User: The target is a HigA-family addiction module antidote protein from Photorhabdus, possibly a single domain: MRQAIVSHPGVMVSNMLEDLGVGVRQFAKNIGVTPATVSRFLSGKTALTPALAIQLSAALGSNPAFWMRLQTNYDLR

The starting antibody Fv is: VH: QVQLVQSGAEVKKPGASVKVSCKASGYTSTALVLTWVRQAPGQGLEWMGWILFGYGITNYAQRLQGRVTMTTDTSTSTAYMELRSLRSDDTAVYYCARSTFFNKLYPKNEKAPWGQGTLVTVSS VL: DIQMTQSPSSLSASVGDRVTITCRASQSINNNLNWYQQKPGKAPKLLISAASRLQSGVPSRFSGSGSGTDFTLTISSLQPDDFATYYCQQVDPSTSTFGQGTKLEIK

Structure prediction before any mutation:
Amino acid sequence: MRQAIVSHPGVMVSNMLEDLGVGVRQFAKNIGVTPATVSRFLSGKTALTPALAIQLSAALGSNPAFWMRLQTNYDLR
Amino acid sequence: QVQLVQSGAEVKKPGASVKVSCKASGYTSTALVLTWVRQAPGQGLEWMGWILFGYGITNYAQRLQGRVTMTTDTSTSTAYMELRSLRSDDTAVYYCARSTFFNKLYPKNEKAPWGQGTLVTVSS
Amino acid sequence: DIQMTQSPSSLSASVGDRVTITCRASQSINNNLNWYQQKPGKAPKLLISAASRLQSGVPSRFSGSGSGTDFTLTISSLQPDDFATYYCQQVDPSTSTFGQGTKLEIK
């Protein structure tokens, strides 16, 4: 049976920011949170909360349910 | 600039499976949602599902649930769509396309490239 | 699934005409709507994203409007290159569906 590989949502967001050339401080300002909050999330140390899902949806697109699905899949790994 | 190149045309018998590949070039990142769409001859576009490249997160059209599997291979930057238990009404051109799913911070990436299409003919 | 209904299914028009194509969603999709142009034998081409955002390289005679459930694609002055089939697509993260298409033909 092939085992699913499930990465923390912060990894996906970190890759998106790298492609855009957007730093942690700039992104934190864009979404209205501290750089420390962003850094912990991007490194996988903190979960993607519903509040953050709303902010990621506004900044990066899609909708909060998609972002929460990434966290749910990670939690159920 | 992202380019999507698909595998060549296929002819299959009913009951067989087909696996279409879609190679993405011009990317080094895995932050890509690939959408699969098919179009039967003379018909409209039918969404099949999407896959988040490199993460194995998928969502399939309800009509195709249980018959379709989408996968990715990050080492070759290639996505795959497999459709099983083929029927004659699965005859179509199959497209992969970059989704506009993450368009808020990507105004410069507003182009949403489509692959050239892969004709799959299912005949008895 | 969210149903997308395009109107009309086909229309005939002359070069220079103003053309309007509508798309109605069975439930609110906010501005998560794309418009595509497709010519025979070719992959679809994205014209408009997010209901009204004109894509790079698309002529300014194309415009999109609407939000919620009712959306419109307008071609302000039809050109010979514009005869094609047009599709709307709702791009909700859970699922996505296309309208049935509108074939725009020379009168």

Where do they meet?

Model: Every structure and outcome here is a computed prediction, not an assay result. Numbering runs sequentially along each chain. The target offers a mostly helical, hydrophobic patch of M12, M16, L20, F66, W67 and L70, bordered by polar N15, D19, R69 and N73 and a loop of G61, S62 and N63. Heavy-chain CDR-H2 and CDR-H3 cover most of it, with CDR-H1 and light-chain CDR-L3 at the edges. Each candidate is built on and compared with the best design so far, the incumbent.

User: Heavy-chain L105 in CDR-H3 rests against target L20 and A59, while light-chain S94 in CDR-L3 has no stable contact. Tell me whether L105M with S94D gains or loses affinity.

Model: It gains predicted affinity and becomes the incumbent. Heavy-chain M105 has no settled contact, and light-chain D94 only grazes target N63. Aspartate could suit that amide, but these contacts don't explain the gain.

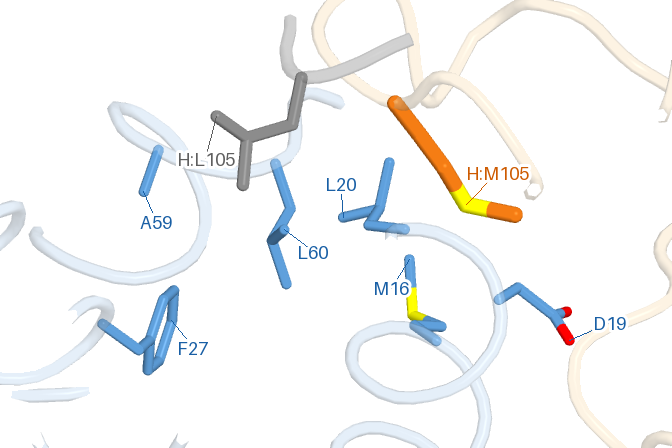
Heavy-chain L105M near target M16, L20, A59 and L60, with the old side chain gray, the new one orange and target residues blue. In every panel, a dashed line is a polar contact in that particular model; the description keeps to bonds found in a majority of the models.

User: Heavy-chain T30 in CDR-H1 hydrogen-bonds to target N15, and light-chain D92 brushes target N63. Do T30S and D92L weaken or strengthen binding?

Model: Neither; predicted binding is about steady, so the incumbent stays. Heavy-chain S30 only skims N15, and light-chain L92 has no lasting contact. Heavy-chain I57 gains target R69 while light-chain P93 loses target F66, so small effects may cancel.

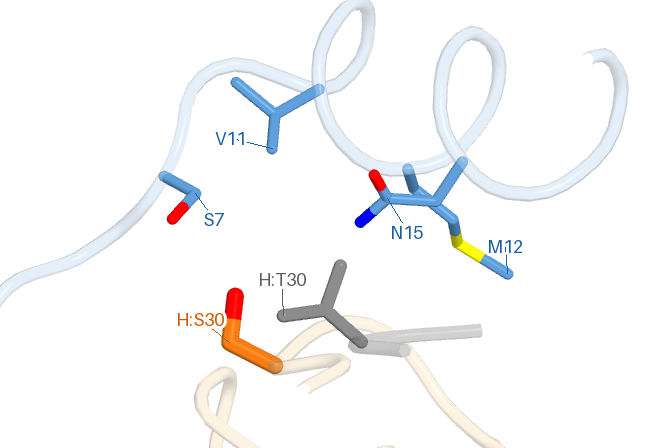
Heavy-chain T30S beside target V11, M12 and N15.

User: Light-chain V91 in CDR-L3 has no consistent target contact. How does V91D compare with the incumbent?

Model: It outperforms it in the predictions and is carried forward. D91 doesn't engage the target either, so any benefit is presumably indirect, perhaps through loop shape or charge.

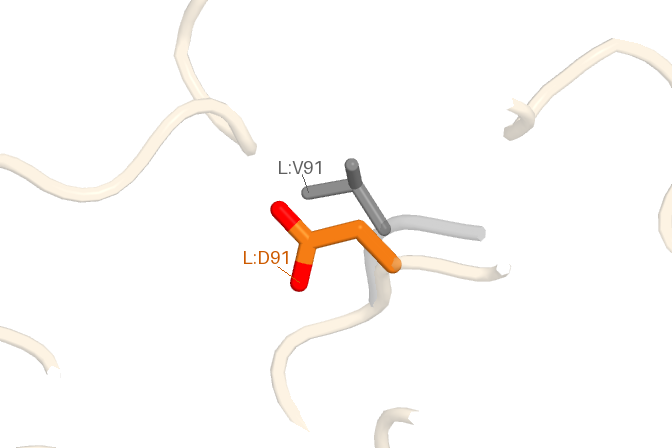
Light-chain V91D, with no target residue near enough to draw.

User: Heavy-chain F101 in CDR-H3 lies against target S62, sharing a backbone-to-backbone hydrogen bond. Light-chain D94 now hydrogen-bonds to target N63. Does F101L with D94Y gain or lose affinity?

Model: It loses a great deal of predicted affinity and is dropped. No reliable binding arrangement emerges. Replacing a flat ring with leucine and a small carboxylate with tyrosine may disrupt both holds on the target loop, though their shares can't be separated.

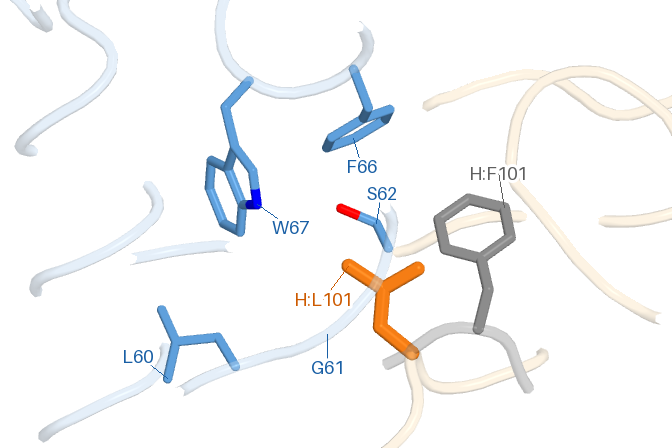
Heavy-chain F101L overlaid on the earlier design's pose, near target S62, F66 and W67.

User: Heavy-chain M105 currently touches target L60, and heavy-chain Y106 has no regular partner. Do M105L and Y106R weaken or strengthen binding?

Model: Neither, by prediction, and the incumbent stands. L105 returns to target L20, which R106 just reaches. Either hydrophobic side chain seems acceptable at 105, unless the two changes offset each other.

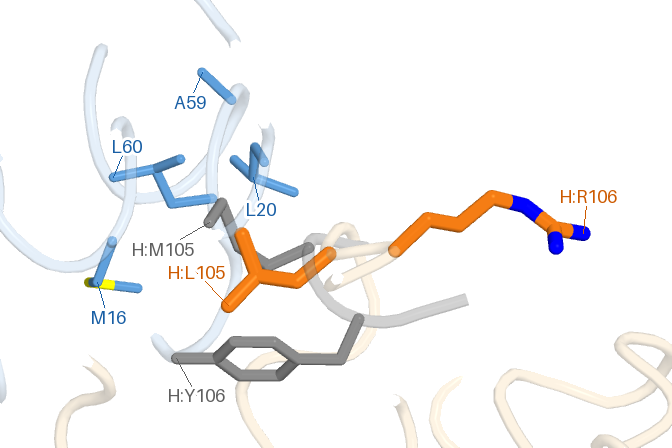
Heavy-chain M105L and Y106R near target M16, L20, A59 and L60.

User: Back to heavy-chain F101, with its packing and backbone bond to target S62. How does F101Y compare with the incumbent?

Model: It falls far short in predicted affinity and is set aside. The complex can't be modelled with confidence. Tyrosine adds only a hydroxyl, which suggests a snug site with little tolerance for extra length or polarity.

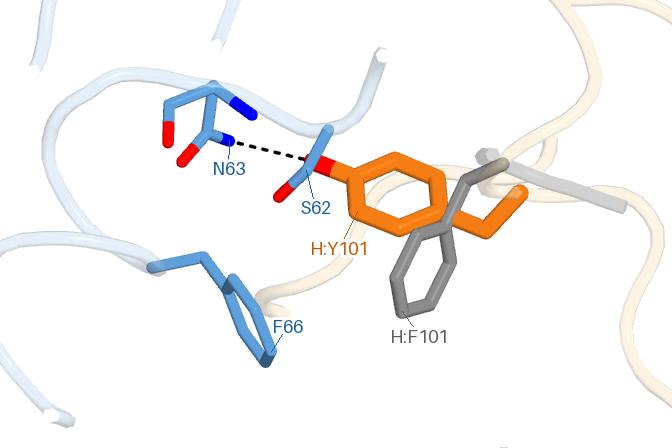
Heavy-chain F101Y beside target S62, N63 and F66.

User: Light-chain P93 in CDR-L3 nestles against target S62, N63 and F66. Tell me whether P93N gains or loses affinity.

Model: It loses predicted affinity, so proline stays. N93 keeps only S62, and neighbouring light-chain D94 loses its hydrogen bond to N63. Proline probably supplies both a nonpolar face and a backbone constraint that positions D94.

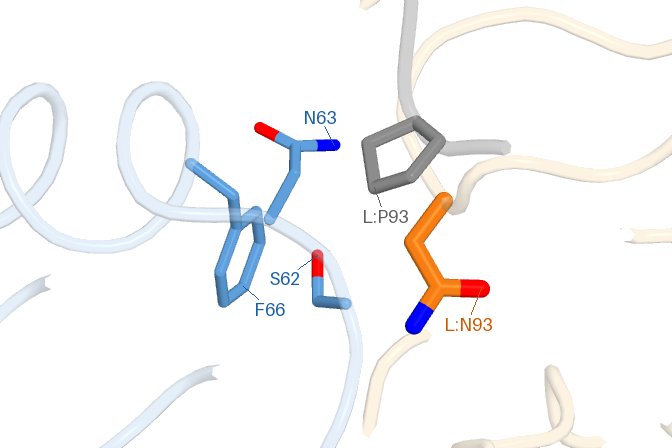
Light-chain P93N beside target S62, N63 and F66.

User: Heavy-chain S29 hydrogen-bonds to target D19 and, through backbone, to N15. Heavy-chain I57 in CDR-H2 lies along target R69, L70 and N73. Do S29Y and I57Q weaken or strengthen binding?

Model: They weaken modelled binding and aren't kept. Y29 merely brushes N15, Q57 only skims target F66, R69, L70 and N73, and heavy-chain T58 loses its backbone bond to R69. Tyrosine may be too bulky and glutamine too polar; either could be responsible.

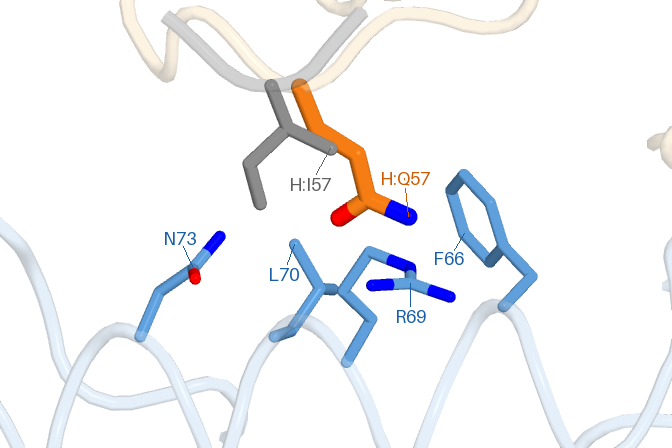
Heavy-chain I57Q near target F66, R69, L70 and N73.

User: Heavy-chain A31 in CDR-H1 touches target M12, while heavy-chain N103 in CDR-H3 has no stable contact. How does A31P with N103P compare with the incumbent?

Model: It is predicted to outperform it and takes over. P31 covers target M12 and M16, heavy-chain L52 picks up target F66, and P103 still has no partner. Added nonpolar contact or stiffer loops could account for the gain, so neither proline gets sole credit.

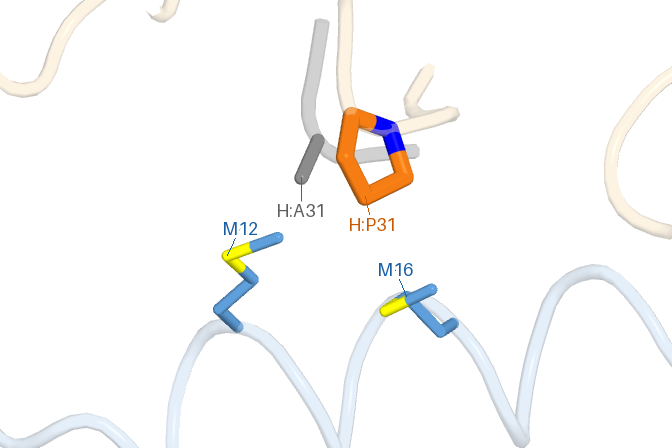
Heavy-chain A31P beside target M12 and M16.

User: Heavy-chain Y55 in CDR-H2 leans on target L70, and light-chain D94 hydrogen-bonds to target N63. Does Y55L with D94N gain or lose affinity?

Model: It loses computed affinity, leaving the incumbent in place. L55 only grazes target I5, V6 and L70, and heavy-chain L52 loses target F66. Light-chain N94 keeps the N63 bond and light-chain D92 adds another. That points tentatively to the missing aromatic ring, although the lost charge could also matter.

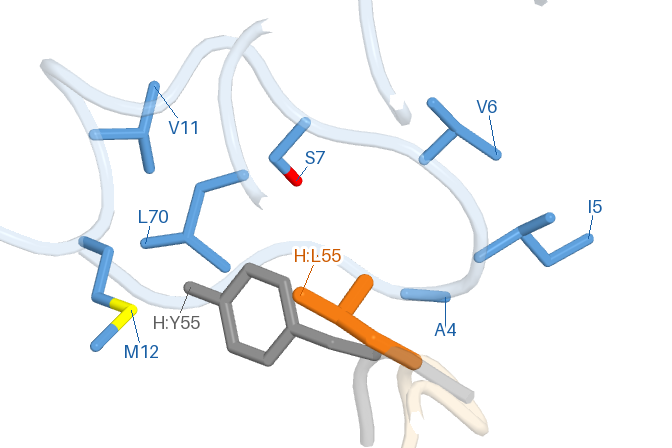
Heavy-chain Y55L near target I5, V6, M12 and L70.

User: Light-chain P93 still sits against target S62, N63 and F66. Does P93E weaken or strengthen binding?

Model: It weakens predicted binding sharply and is discarded. E93 hydrogen-bonds to N63 and touches F66, but the pose shifts. Heavy-chain T30 loses its hydrogen bonds to target D19, and heavy-chain M105 loses target M16. As with asparagine, a flexible polar residue seems a poor substitute for proline's ring.

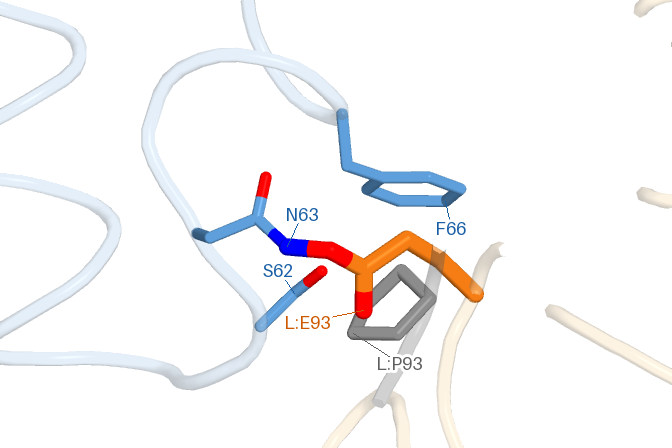
Light-chain P93E beside target S62, N63 and F66.

User: Heavy-chain P31 covers target M12 and M16, and heavy-chain F101 holds target S62 through packing and a backbone bond. How does P31D with F101K compare with the incumbent?

Model: It falls far short in the predictions and goes no further. No dependable pose is found. Both changes put charge beside hydrophobic surface, probably at a high cost in lost hydration. Given the tyrosine result, losing F101 might be enough by itself.

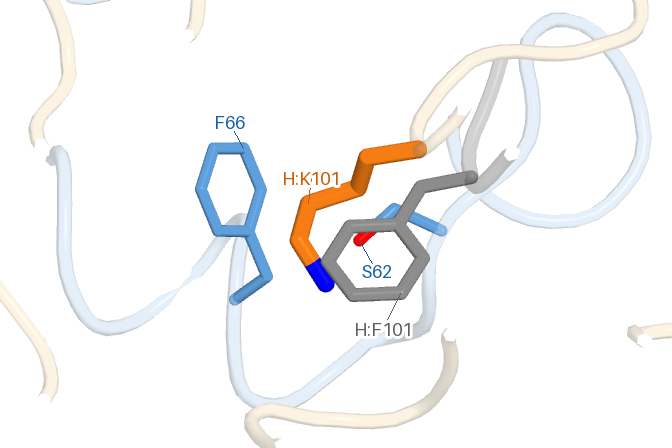
Heavy-chain F101K near target S62 and F66.

User: Take heavy-chain P31 again, on target M12 and M16, and light-chain D94, bonded to target N63. Does P31V with D94A gain or lose affinity?

Model: It loses heavily in predicted affinity, so both residues stay as they are. V31 retains M12 but not M16, and A94 hardly reaches N63. Alanine's side chain can't hydrogen-bond, and valine lacks proline's backbone constraint; both may contribute.

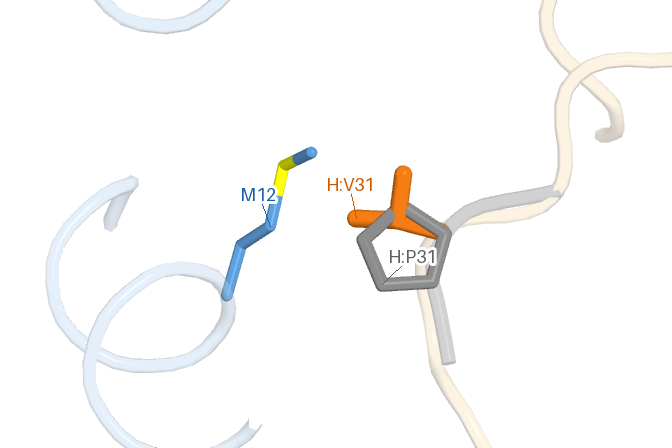
Heavy-chain P31V beside target M12, with the old binder overlaid on the new pose.

User: Heavy-chain N59 in CDR-H2 brushes target R69, and light-chain D94 has its bond to target N63. Do N59T and D94P weaken or strengthen binding?

Model: They greatly weaken modelled binding, and the incumbent holds. T59 hydrogen-bonds to R69, but P94 has no lasting contact. Light-chain P93 gains a backbone bond to N63 while losing target S62. Heavy-chain K104 gains target G61, but heavy-chain L52 and M105 lose target F66 and M16, respectively. The new bonds apparently can't offset the lost aspartate and packing.

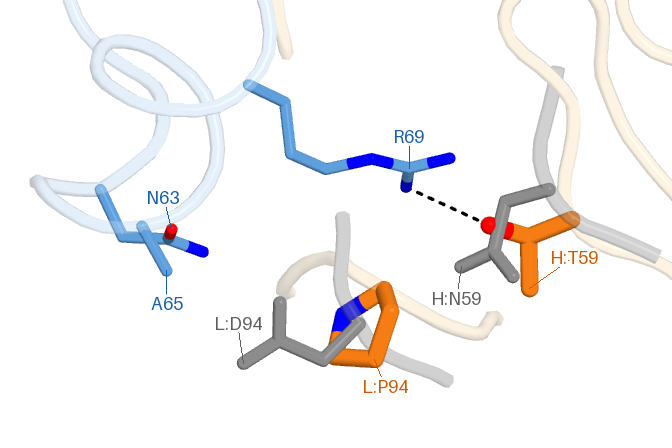
Light-chain D94P and heavy-chain N59T near target N63, A65 and R69.

User: Heavy-chain T58 in CDR-H2 makes a backbone hydrogen bond to target R69, and heavy-chain Y106 has no regular contact. How does T58N with Y106R compare with the incumbent?

Model: It outperforms it in predicted affinity and replaces it. N58 keeps the backbone bond, and R106 has no stable partner. Heavy-chain Y55 gains a hydrogen bond to target M12's backbone, and heavy-chain I57 takes over target F66 from heavy-chain L52. CDR-H2 may be seated better, but Y106R's earlier neutral showing was also in a pair, so the credit remains unresolved.

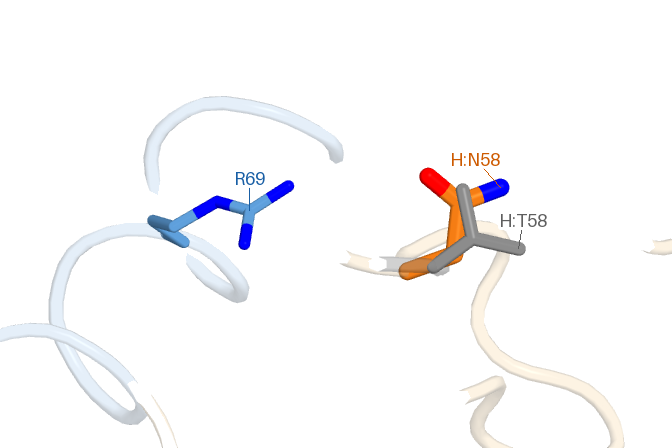
Heavy-chain T58N beside target R69.

User: Which design is best overall?

Model: That one, with far better predicted binding than the start and a confidently modelled interface. It carries heavy-chain A31P, T58N, N103P, L105M and Y106R, plus light-chain V91D and S94D. Its sequence is: VH: QVQLVQSGAEVKKPGASVKVSCKASGYTSTPLVLTWVRQAPGQGLEWMGWILFGYGINNYAQRLQGRVTMTTDTSTSTAYMELRSLRSDDTAVYYCARSTFFPKMRPKNEKAPWGQGTLVTVSS VL: DIQMTQSPSSLSASVGDRVTITCRASQSINNNLNWYQQKPGKAPKLLISAASRLQSGVPSRFSGSGSGTDFTLTISSLQPDDFATYYCQQDDPDTSTFGQGTKLEIK

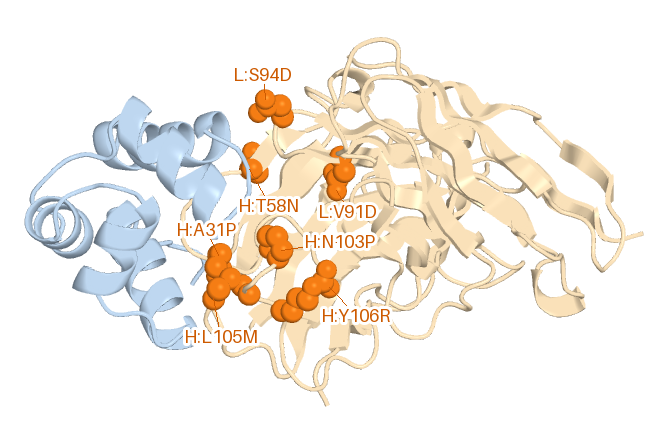
The whole final complex, with the target pale blue, the binder pale orange and side chains that differ from the start as orange spheres.

User: What does this target want from a binder?

Model: The predictions favor aromatic and nonpolar cover for its hydrophobic patch. Heavy-chain F102, never varied, spans target M12, M16, F66 and W67, and heavy-chain W50, also untested, meets F66. Around them, the favored heavy-chain residues are compact P31 on the two methionines, aromatic Y55 on M12 and L70, aliphatic I57 along F66 to N73, and methionine or leucine at 105 near L20. At the rim, heavy-chain N58 bonds through backbone to target R69, and heavy-chain K104 to target A59's backbone.

At target S62 and N63, the predictions favor phenylalanine at heavy-chain 101, proline at light-chain 93 and a small hydrogen-bonding residue, preferably aspartate, at light-chain 94. Evidence for the first two includes single changes, while 94 is only ever changed in pairs. They argue against even an added hydroxyl at 101, polar replacements at 93, charge against the hydrophobic patch, and trading established packing for a new hydrogen bond.